# Nanobody design against a CSD domain-containing protein

A tryptophan on a β-strand, the only one in the target sequence, was the landmark of this binding site. The target was a CSD domain-containing protein from Actinomycetota, possibly just one domain of it, and the binder was a nanobody (VHH). All structures and binding effects described here were computed, and none was checked by experiment.

Target sequence: MNGNVAEFDEAKGYGTVRTDDGRDLFFHCTRIADGSRTIAVGVNVEFEVVPGHNGRWEAIDICPC

Starting nanobody: QVQLVETGGGLVQAGGSLRLSCAASGNILSIYLVGWYRQAPGKQRELVAAIFSDGYAYYADSVQGRFTISRDNAKNAVYLQMNSLTPEDTAVYFCNAELYGPGSQYPVEEYWGQGTQVTVSS

Computed backbone of the complex, before any changes:
Amino acid sequence: MNGNVAEFDEAKGYGTVRTDDGRDLFFHCTRIADGSRTIAVGVNVEFEVVPGHNGRWEAIDICPC
Amino acid sequence: QVQLVETGGGLVQAGGSLRLSCAASGNILSIYLVGWYRQAPGKQRELVAAIFSDGYAYYADSVQGRFTISRDNAKNAVYLQMNSLTPEDTAVYFCNAELYGPGSQYPVEEYWGQGTQVTVSS
């Protein structure tokens, strides 16, 4: 799936990706594919989508394109 | 308001195939995240497959490679092709449609169909 990083809280280690259809998906920094645990807001990304904890969809394998 | 109607359930022998349909009225389904859930007697309802408005599909591990979810926007419908069925696939199958607002991680609208029974005999 394609989108961009909408929010990232470096202190808490989580954020949201915005899909091309305009919804936001939660992600944890450990799901950033390069292992850096950091990512710039606004960068374009590819990712997979899985059902997460608390009944919301989450992004994993987040890769800057 | 969206109304969802499931069809295509029934009795099939193990190894057989069924195609479930989820048709919508009242609004265009193309902007919704559509999921198929199932519930067997004495078990919790579980997500089987989902299709996003862009066509991205998710499958539970138990059905990966056997089931295919698809969307037909012209018919305002979503389908679940179920192949290589086993008795463990026996359940009531429910269609679910969710709409998300901008910046929301939770649906602002959610609808369920009435369910359709799928029975796989050994």
């Amino acid at each position: 799936m394609n989108g961009n990083v909408a929010e990232f809280d470096e202190a808490k280690g989580y954020g949201t990706v915005r899909t091309d259809d305009g919804r936001d998906l939660f992600f944890h920094c450990t799901r950033i594919a390069d292992g850096s645990r950091t990512i710039a807001v606004g960068v374009n990304v590819e990712f997979e989508v899985v059902p997460g904890h608390n009944g919301r969809w989450e992004a994993i394998d987040i890769c800057p394109c | 308001q969206v109304q969802l109607v499931e069809t295509g359930g029934g009795l099939v022998q193990a190894g057989g195939s069924l195609r479930l349909s989820c048709a919508a009225s009242g609004n265009i389904l193309s902007i919704y995240l559509v999921g198929w859930y199932r519930q067997a007697p004495g078990k919790q309802r579980e997500l089987v497959a989902a299709i996003f408005s862009d066509g991205y599909a998710y499958y539970a591990d138990s059905v990966q490679g056997r089931f295919t979810i698809s969307r037909d926007n012209a018919k305002n419908a979503v389908y679940l092709q179920m192949n290589s069925l086993t008795p463990e696939d026996t359940a009531v199958y429910f269609c679910n449609a969710e709409l998300y607002g901008p910046g929301s991680q939770y649906p602002v609208e959610e609808y369920w169909g009435q369910g359709t029974q799928v029975t796989v005999s050994s």

Residues are numbered sequentially along each chain, without an antibody numbering scheme. In the starting model, the target's W57 was surrounded by binder L33 from CDR1, L47 from the framework, and A50, F52 and Y58 from CDR2. Binder Y56 lay against target M1, E48 and V49, while CDR3 reached a charged region comprising target R23, D24 and R56. Every variant was made by mutating the baseline, meaning the best nanobody so far, and was compared with it.

1. I31D in CDR1 was computed to be about neutral. Neither isoleucine nor aspartate kept a steady contact with the target, which probably explained why exchanging a hydrophobic side chain for a charged one mattered so little. The starting design remained the baseline.

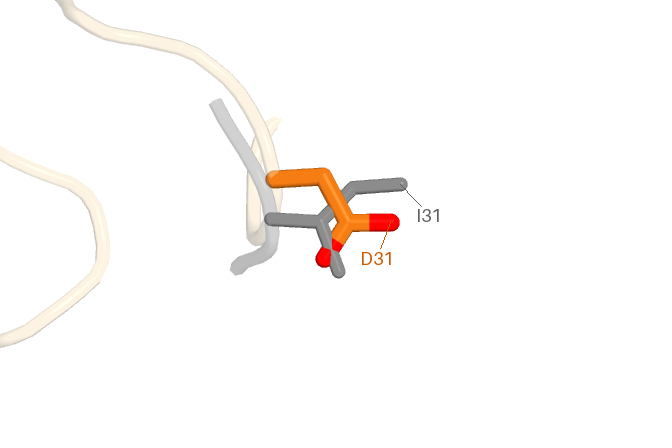
The I31D site, with the old side chain gray and the new one orange; target residues, blue in the close-ups, are too distant to appear here. Here and below, any dashes link polar atoms that lie close in one sampled model; some don't hold up in repeat predictions, and the text doesn't count them.

2. D54E in CDR2 was predicted to strengthen binding. The aspartate had only grazed target M1, whereas glutamate, one methylene longer, packed against it and formed a salt bridge with target R23. The added reach apparently outweighed the cost of approaching the like charge of target D21. E54 was carried forward.

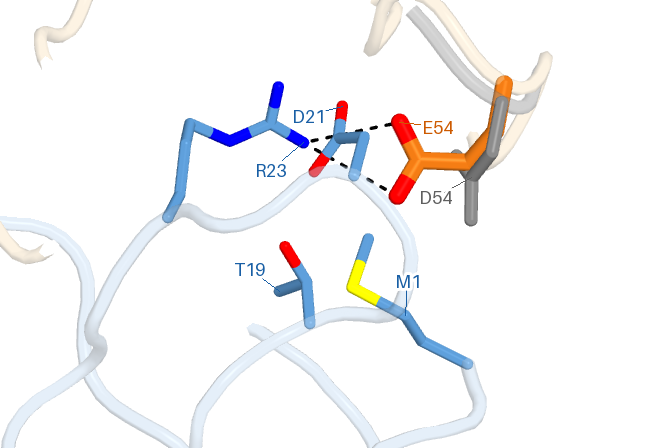
D54E with target M1, T19, D21 and R23.

3. Y100W and P102L, both in CDR3, gave a variant that was superior by the score. Tyrosine had rested on target R23 alone; the larger indole also reached target L25 and W57, and the residue's backbone hydrogen-bonded to R23. Leucine settled against target G22, which proline had scarcely met. Nearby, binder Y32 gained packing on target R23 as binder F52 lost it, and binder E54 traded its salt bridge for a hydrogen bond to target T19. Fuller coverage of the surface plausibly helped, though the credit could not be divided. Both mutations joined the baseline.

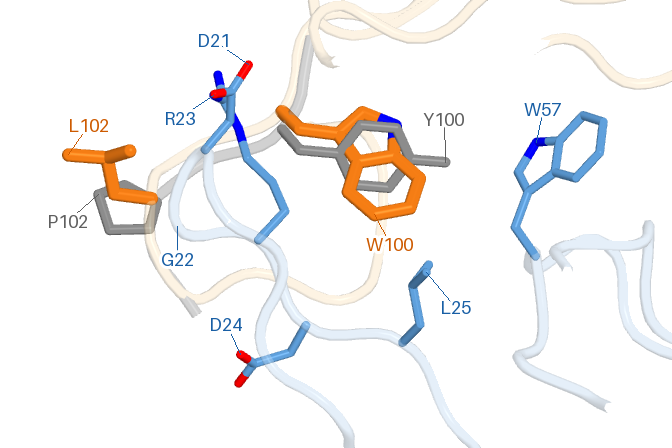
Y100W and P102L with target G22, R23, L25 and W57.

4. With I28T and S30G in CDR1, the nanobody was more likely to bind, by the model. Position 28 had no lasting target contact before or after, and glycine at 30 skimmed target R23 just as serine had. The contacts therefore did not explain the gain. Both mutations were kept in the new baseline.

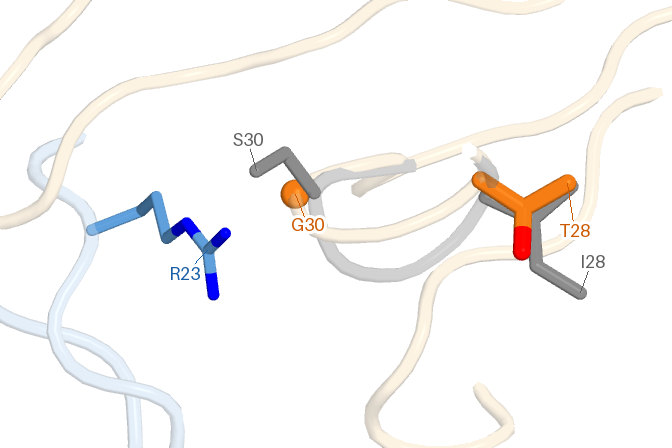
S30G and I28T with target R23.

5. Y56H in CDR2 together with Y106E in CDR3 was computed to be strongly unfavorable. Histidine preserved the hydrogen bond to target E48 and the packing on target M1 and V49, but lost both the packing on E48 and the bond to the V49 backbone. Glutamate at 106 still lay against target R56, yet lacked tyrosine's hydrogen bond and formed no salt bridge despite its complementary charge. Either loss could have mattered, and both tyrosines stayed.

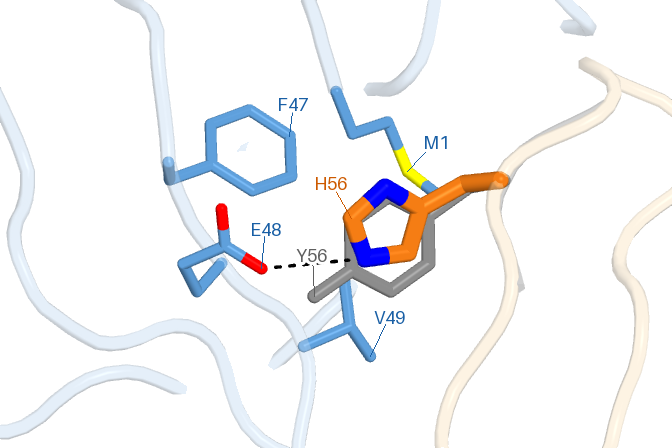
Y56H with target M1, F47, E48 and V49.

6. The variant carrying S53Y in CDR2 and G101E in CDR3 was far inferior by the score. Serine's hydrogen bond to target D21 gave way to tyrosine packing on target D21 and R23, while glutamate at 101 found no steady partner. Binder Y32 came off R23 and binder E54 lost its bond to target T19 and its packing on D21, although binder Q105 gained contact with target F26. The bulky ring may have displaced its neighbors, but its effect was not isolated. The pair was dropped.

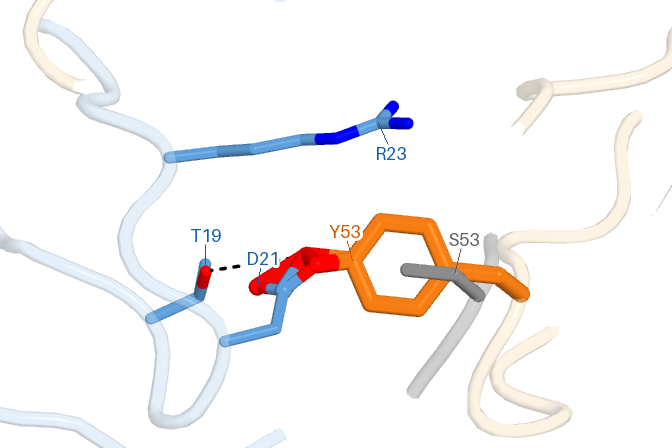
S53Y with target T19, D21 and R23.

7. S53W combined with W100E made binding much less likely, by the model. The variant could not be placed reliably on the target, so its contacts were unknown. In the baseline, which was retained, S53 bonded to target D21 and W100 covered target R23, L25 and W57. Crowding at the first position and a charge against nonpolar surface at the second were both plausible causes.

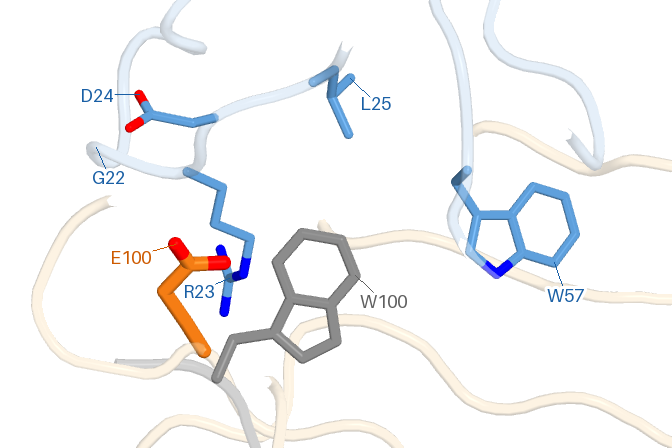
W100E with target G22, R23, D24, L25 and W57.

8. F52V and E54Y in CDR2 were predicted to weaken binding greatly, and were not adopted. No trustworthy binding orientation emerged. Valine may have been too short to span target M1, V49 and W57 as phenylalanine had, and tyrosine may have been unable to reproduce glutamate's hydrogen bonds to target T19 and the D21 backbone.

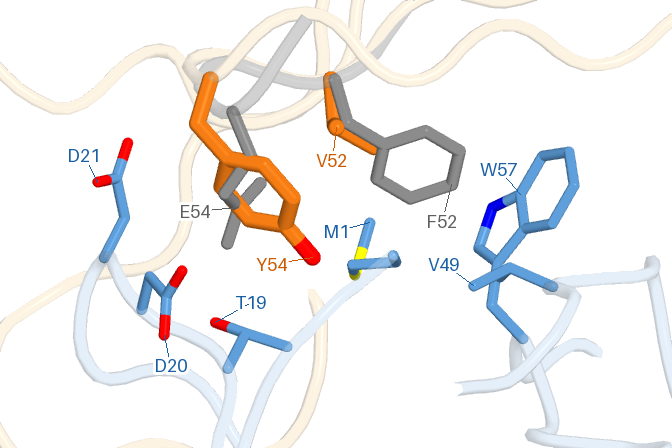
E54Y and F52V, superimposed on the baseline pose, with target M1, T19, D21, V49 and W57.

9. Pairing Y32E in CDR1 with G101W in CDR3 was computed to be highly unfavorable. Here too the model gave no dependable complex. The mutations removed a ring that had lain on target R23 and put the largest side chain where a glycine had just brushed that arginine. Lost packing or a distorted CDR3 could have been responsible. The baseline stood.

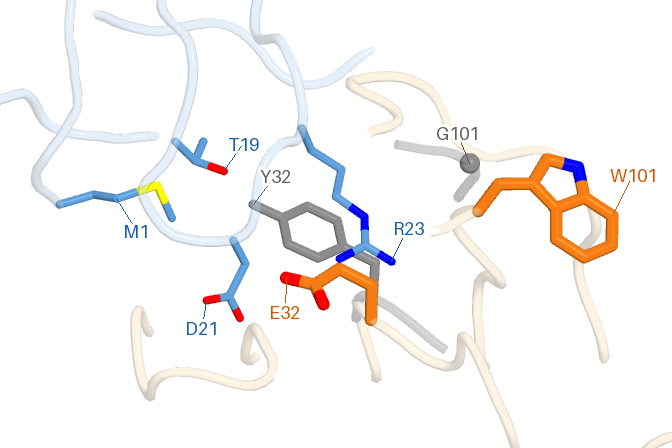
Y32E and G101W, overlaid on the baseline pose, with target M1, T19, D21 and R23.

10. Y32F with the reversion L102P was inferior by the score. Phenylalanine kept the contact with target R23 and added one with target D21, but proline gave up leucine's packing on target G22 and R23, leaving only a slight touch on G22. Binder E54 shifted its hydrogen bond from target T19 to the backbone of target D20, near another negative charge. The missing hydroxyl and the missing leucine were both suspects, and neither mutation was kept.

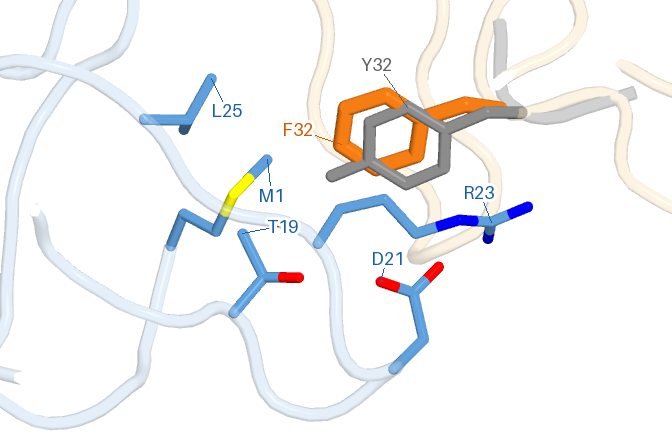
Y32F with target M1, T19, D21, R23 and L25.

11. F52M alone was predicted to weaken binding sharply. Methionine touched the same target residues as phenylalanine, namely M1, V49 and W57, so a change of partners did not account for the result. A rigid, flat ring probably filled this hydrophobic patch better than a flexible chain could. F52 was retained.

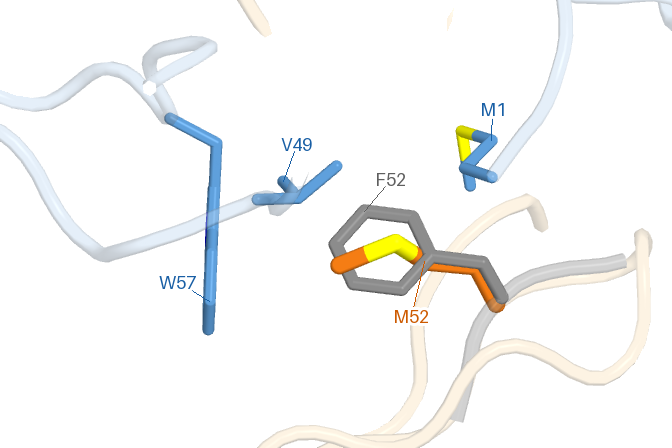
F52M with target M1, V49 and W57.

12. E98H in CDR3 left the nanobody far less likely to bind, by the model. Both side chains made only marginal contact with target W57, and the losses appeared further along the loop. Binder W100 came away from W57, binder S104 lost its main-chain hydrogen bond with target D24, and binder Q105 no longer packed on D24. This suggested that E98, which stayed, helped hold CDR3 in shape.

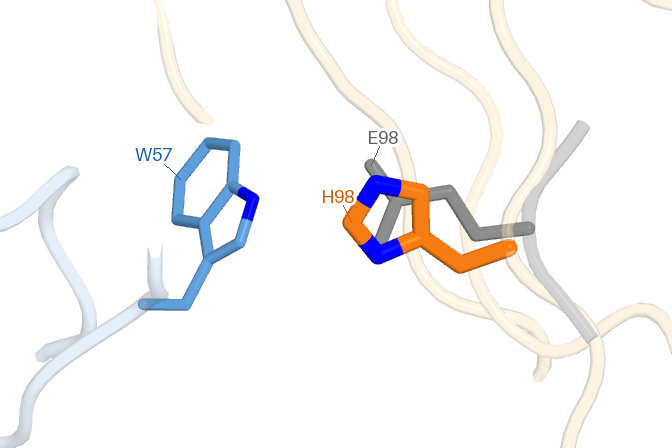
E98H with target W57.

13. The CDR3 mutations G103N and Y106M were together computed to be unfavorable. Asparagine preserved the main-chain hydrogen bond with target G22 and added packing and a hydrogen bond to target R18. Methionine remained against target R56 but lacked tyrosine's hydrogen bond. That loss, or strain from replacing a loop glycine, may have outweighed the new contacts. The variant was set aside.

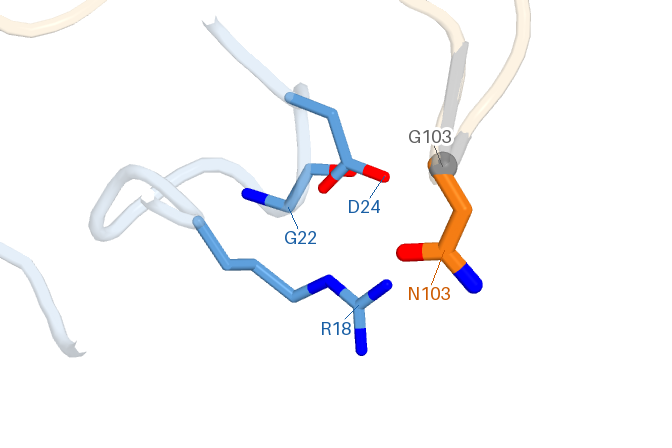
G103N with target R18, G22 and D24.

14. Y32W produced a variant that was markedly inferior by the score. Although larger, tryptophan hardly touched target R23, on which tyrosine had packed. CDR3 also lost two backbone hydrogen bonds, from binder W100 to target R23 and from binder S104 to target D24. The indole seemed to fit poorly enough to disturb the neighboring loop, and Y32 remained.

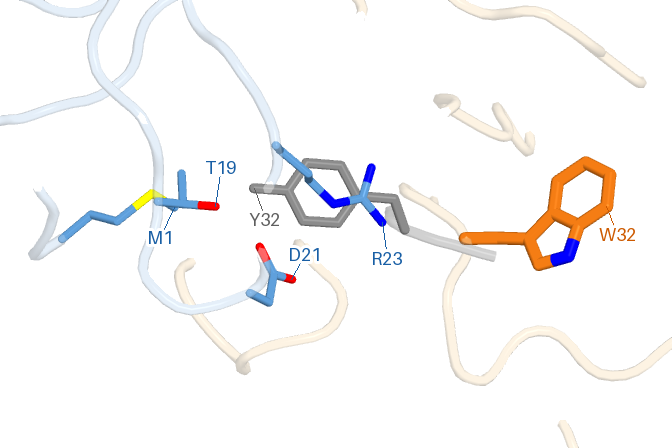
Y32W with target M1, T19, D21 and R23.

15. For E54S with Y56P, the prediction was much weaker binding. Serine fell short of glutamate's hydrogen bonds, and proline held on to target M1 while losing target E48 and V49. The bonds from binder S53 to target D21 and binder S104 to target D24 also disappeared. New hydrogen bonds from binder Y32 to target D21 and binder Q105 to target T16 evidently did not compensate for a loosened CDR2. Neither mutation was carried forward.

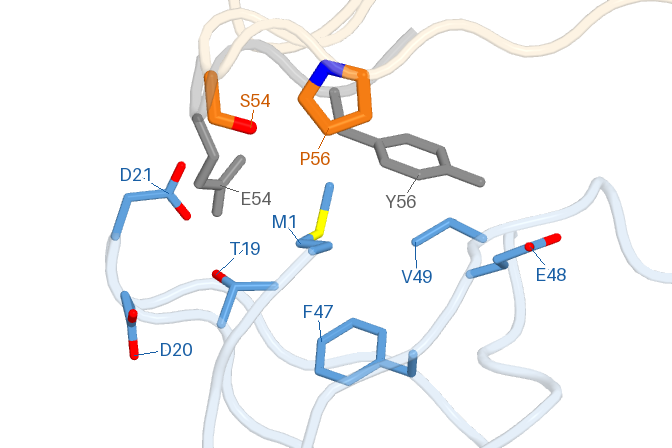
E54S and Y56P with target M1, T19, D21, E48 and V49.

16. The reversion E54D was computed to be very unfavorable. Aspartate carried the same charge but merely grazed target M1, without glutamate's packing or its hydrogen bonds to target T19 and the D21 backbone. Together with variant 2, this single mutation pointed to side-chain length as a requirement here. The baseline kept E54.

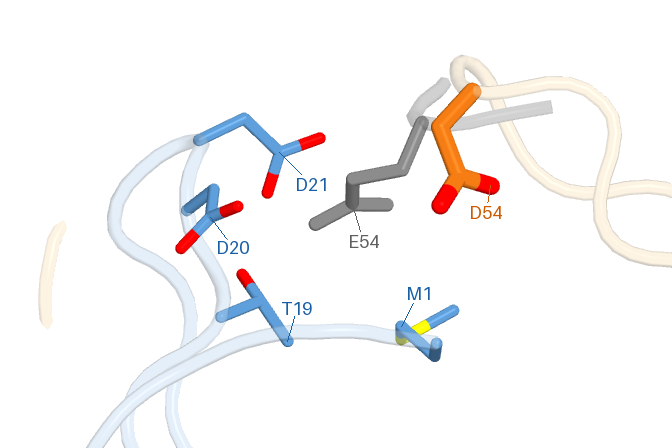
E54D with target M1, T19, D20 and D21.

17. A variant with Y32A and E54Q was much less likely to bind, by the model. Alanine had no stable target contact, and glutamine, despite matching glutamate in length, only brushed target M1, T19 and D21. Binder W100 lost its backbone bond to target R23 and its packing on target L25, and binder L102 slipped off R23. The ring at 32 may have braced CDR3, and the carboxylate at 54 may have been the better hydrogen-bond acceptor, but the effects were inseparable. Both mutations were discarded.

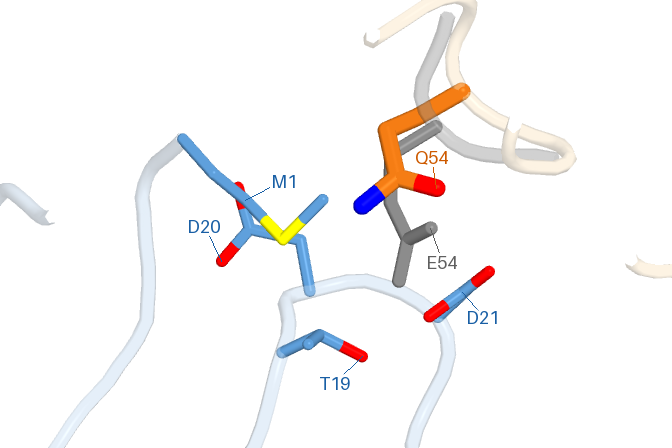
E54Q with target M1, T19, D20 and D21.

18. S53D was predicted to weaken binding severely. Serine had hydrogen-bonded to target D21, whereas aspartate lost that bond and set a negative charge beside it, so repulsion was a likely contributor. Binder E54 sat near the same charge, but had hydrogen bonds and packing that presumably paid for it. S53 stayed in place.

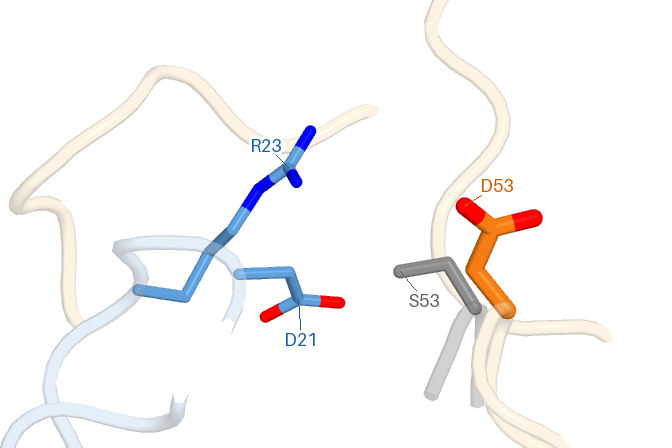
S53D with target D21 and R23.

19. F52D with L102N was far inferior by the score, leaving the baseline unchanged. The modeled complex was too uncertain for its contacts to be read. In the baseline orientation, aspartate would have faced the hydrophobic target residues M1, V49 and W57, a probably costly place for a charge, and asparagine might have weakened the packing that leucine provided on target G22 and R23.

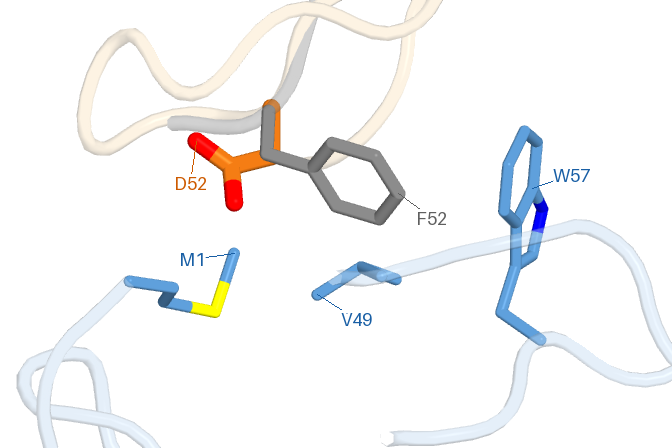
F52D, placed on the baseline pose, with target M1, V49 and W57.

The best design overall was variant 4, which carried I28T, S30G, D54E, Y100W and P102L. It was far superior to the starting nanobody by the score, and its interface was predicted with confidence.

Final nanobody: QVQLVETGGGLVQAGGSLRLSCAASGNTLGIYLVGWYRQAPGKQRELVAAIFSEGYAYYADSVQGRFTISRDNAKNAVYLQMNSLTPEDTAVYFCNAELWGLGSQYPVEEYWGQGTQVTVSS

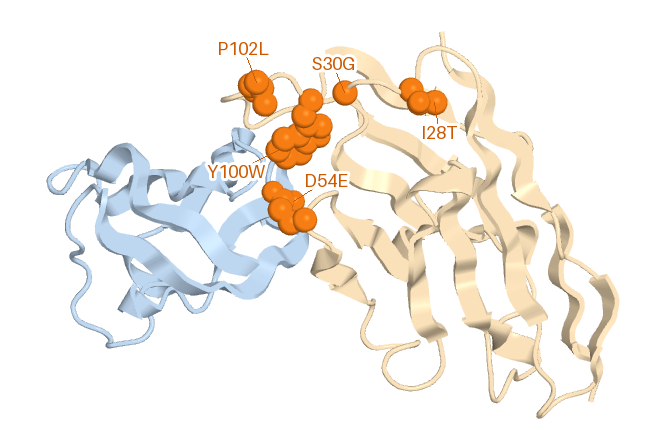
The whole final complex, with the target pale blue, the binder pale orange and the side chains that differ from the start as orange spheres.

The predictions favored a binder that enclosed target W57 and its hydrophobic neighbors with nonpolar and aromatic side chains. Binder position 52 did best with phenylalanine, for which even methionine was a poor substitute. Binder L33, L47, A50 and Y58 completed this surface but were never varied. Tryptophan at binder position 100, leucine at 102 and hydrogen-bonding tyrosines at 56 and 106 were also favored, though only on the evidence of paired mutations.

Along the polar stretch from target T19 to D24, the predictions favored a precise fit from the binder: a small hydrogen-bond donor at 53, glutamate's reach at 54 and a tyrosine-sized ring at 32. They also favored a CDR3 whose backbone bonded to target G22, R23 and D24, apparently supported by binder E98 and Y32. The changes to avoid were an acid at 53, a shorter side chain at 54, loss of the ring at 52, an oversized ring at 32, and mutations that drew CDR3 away from the target's backbone.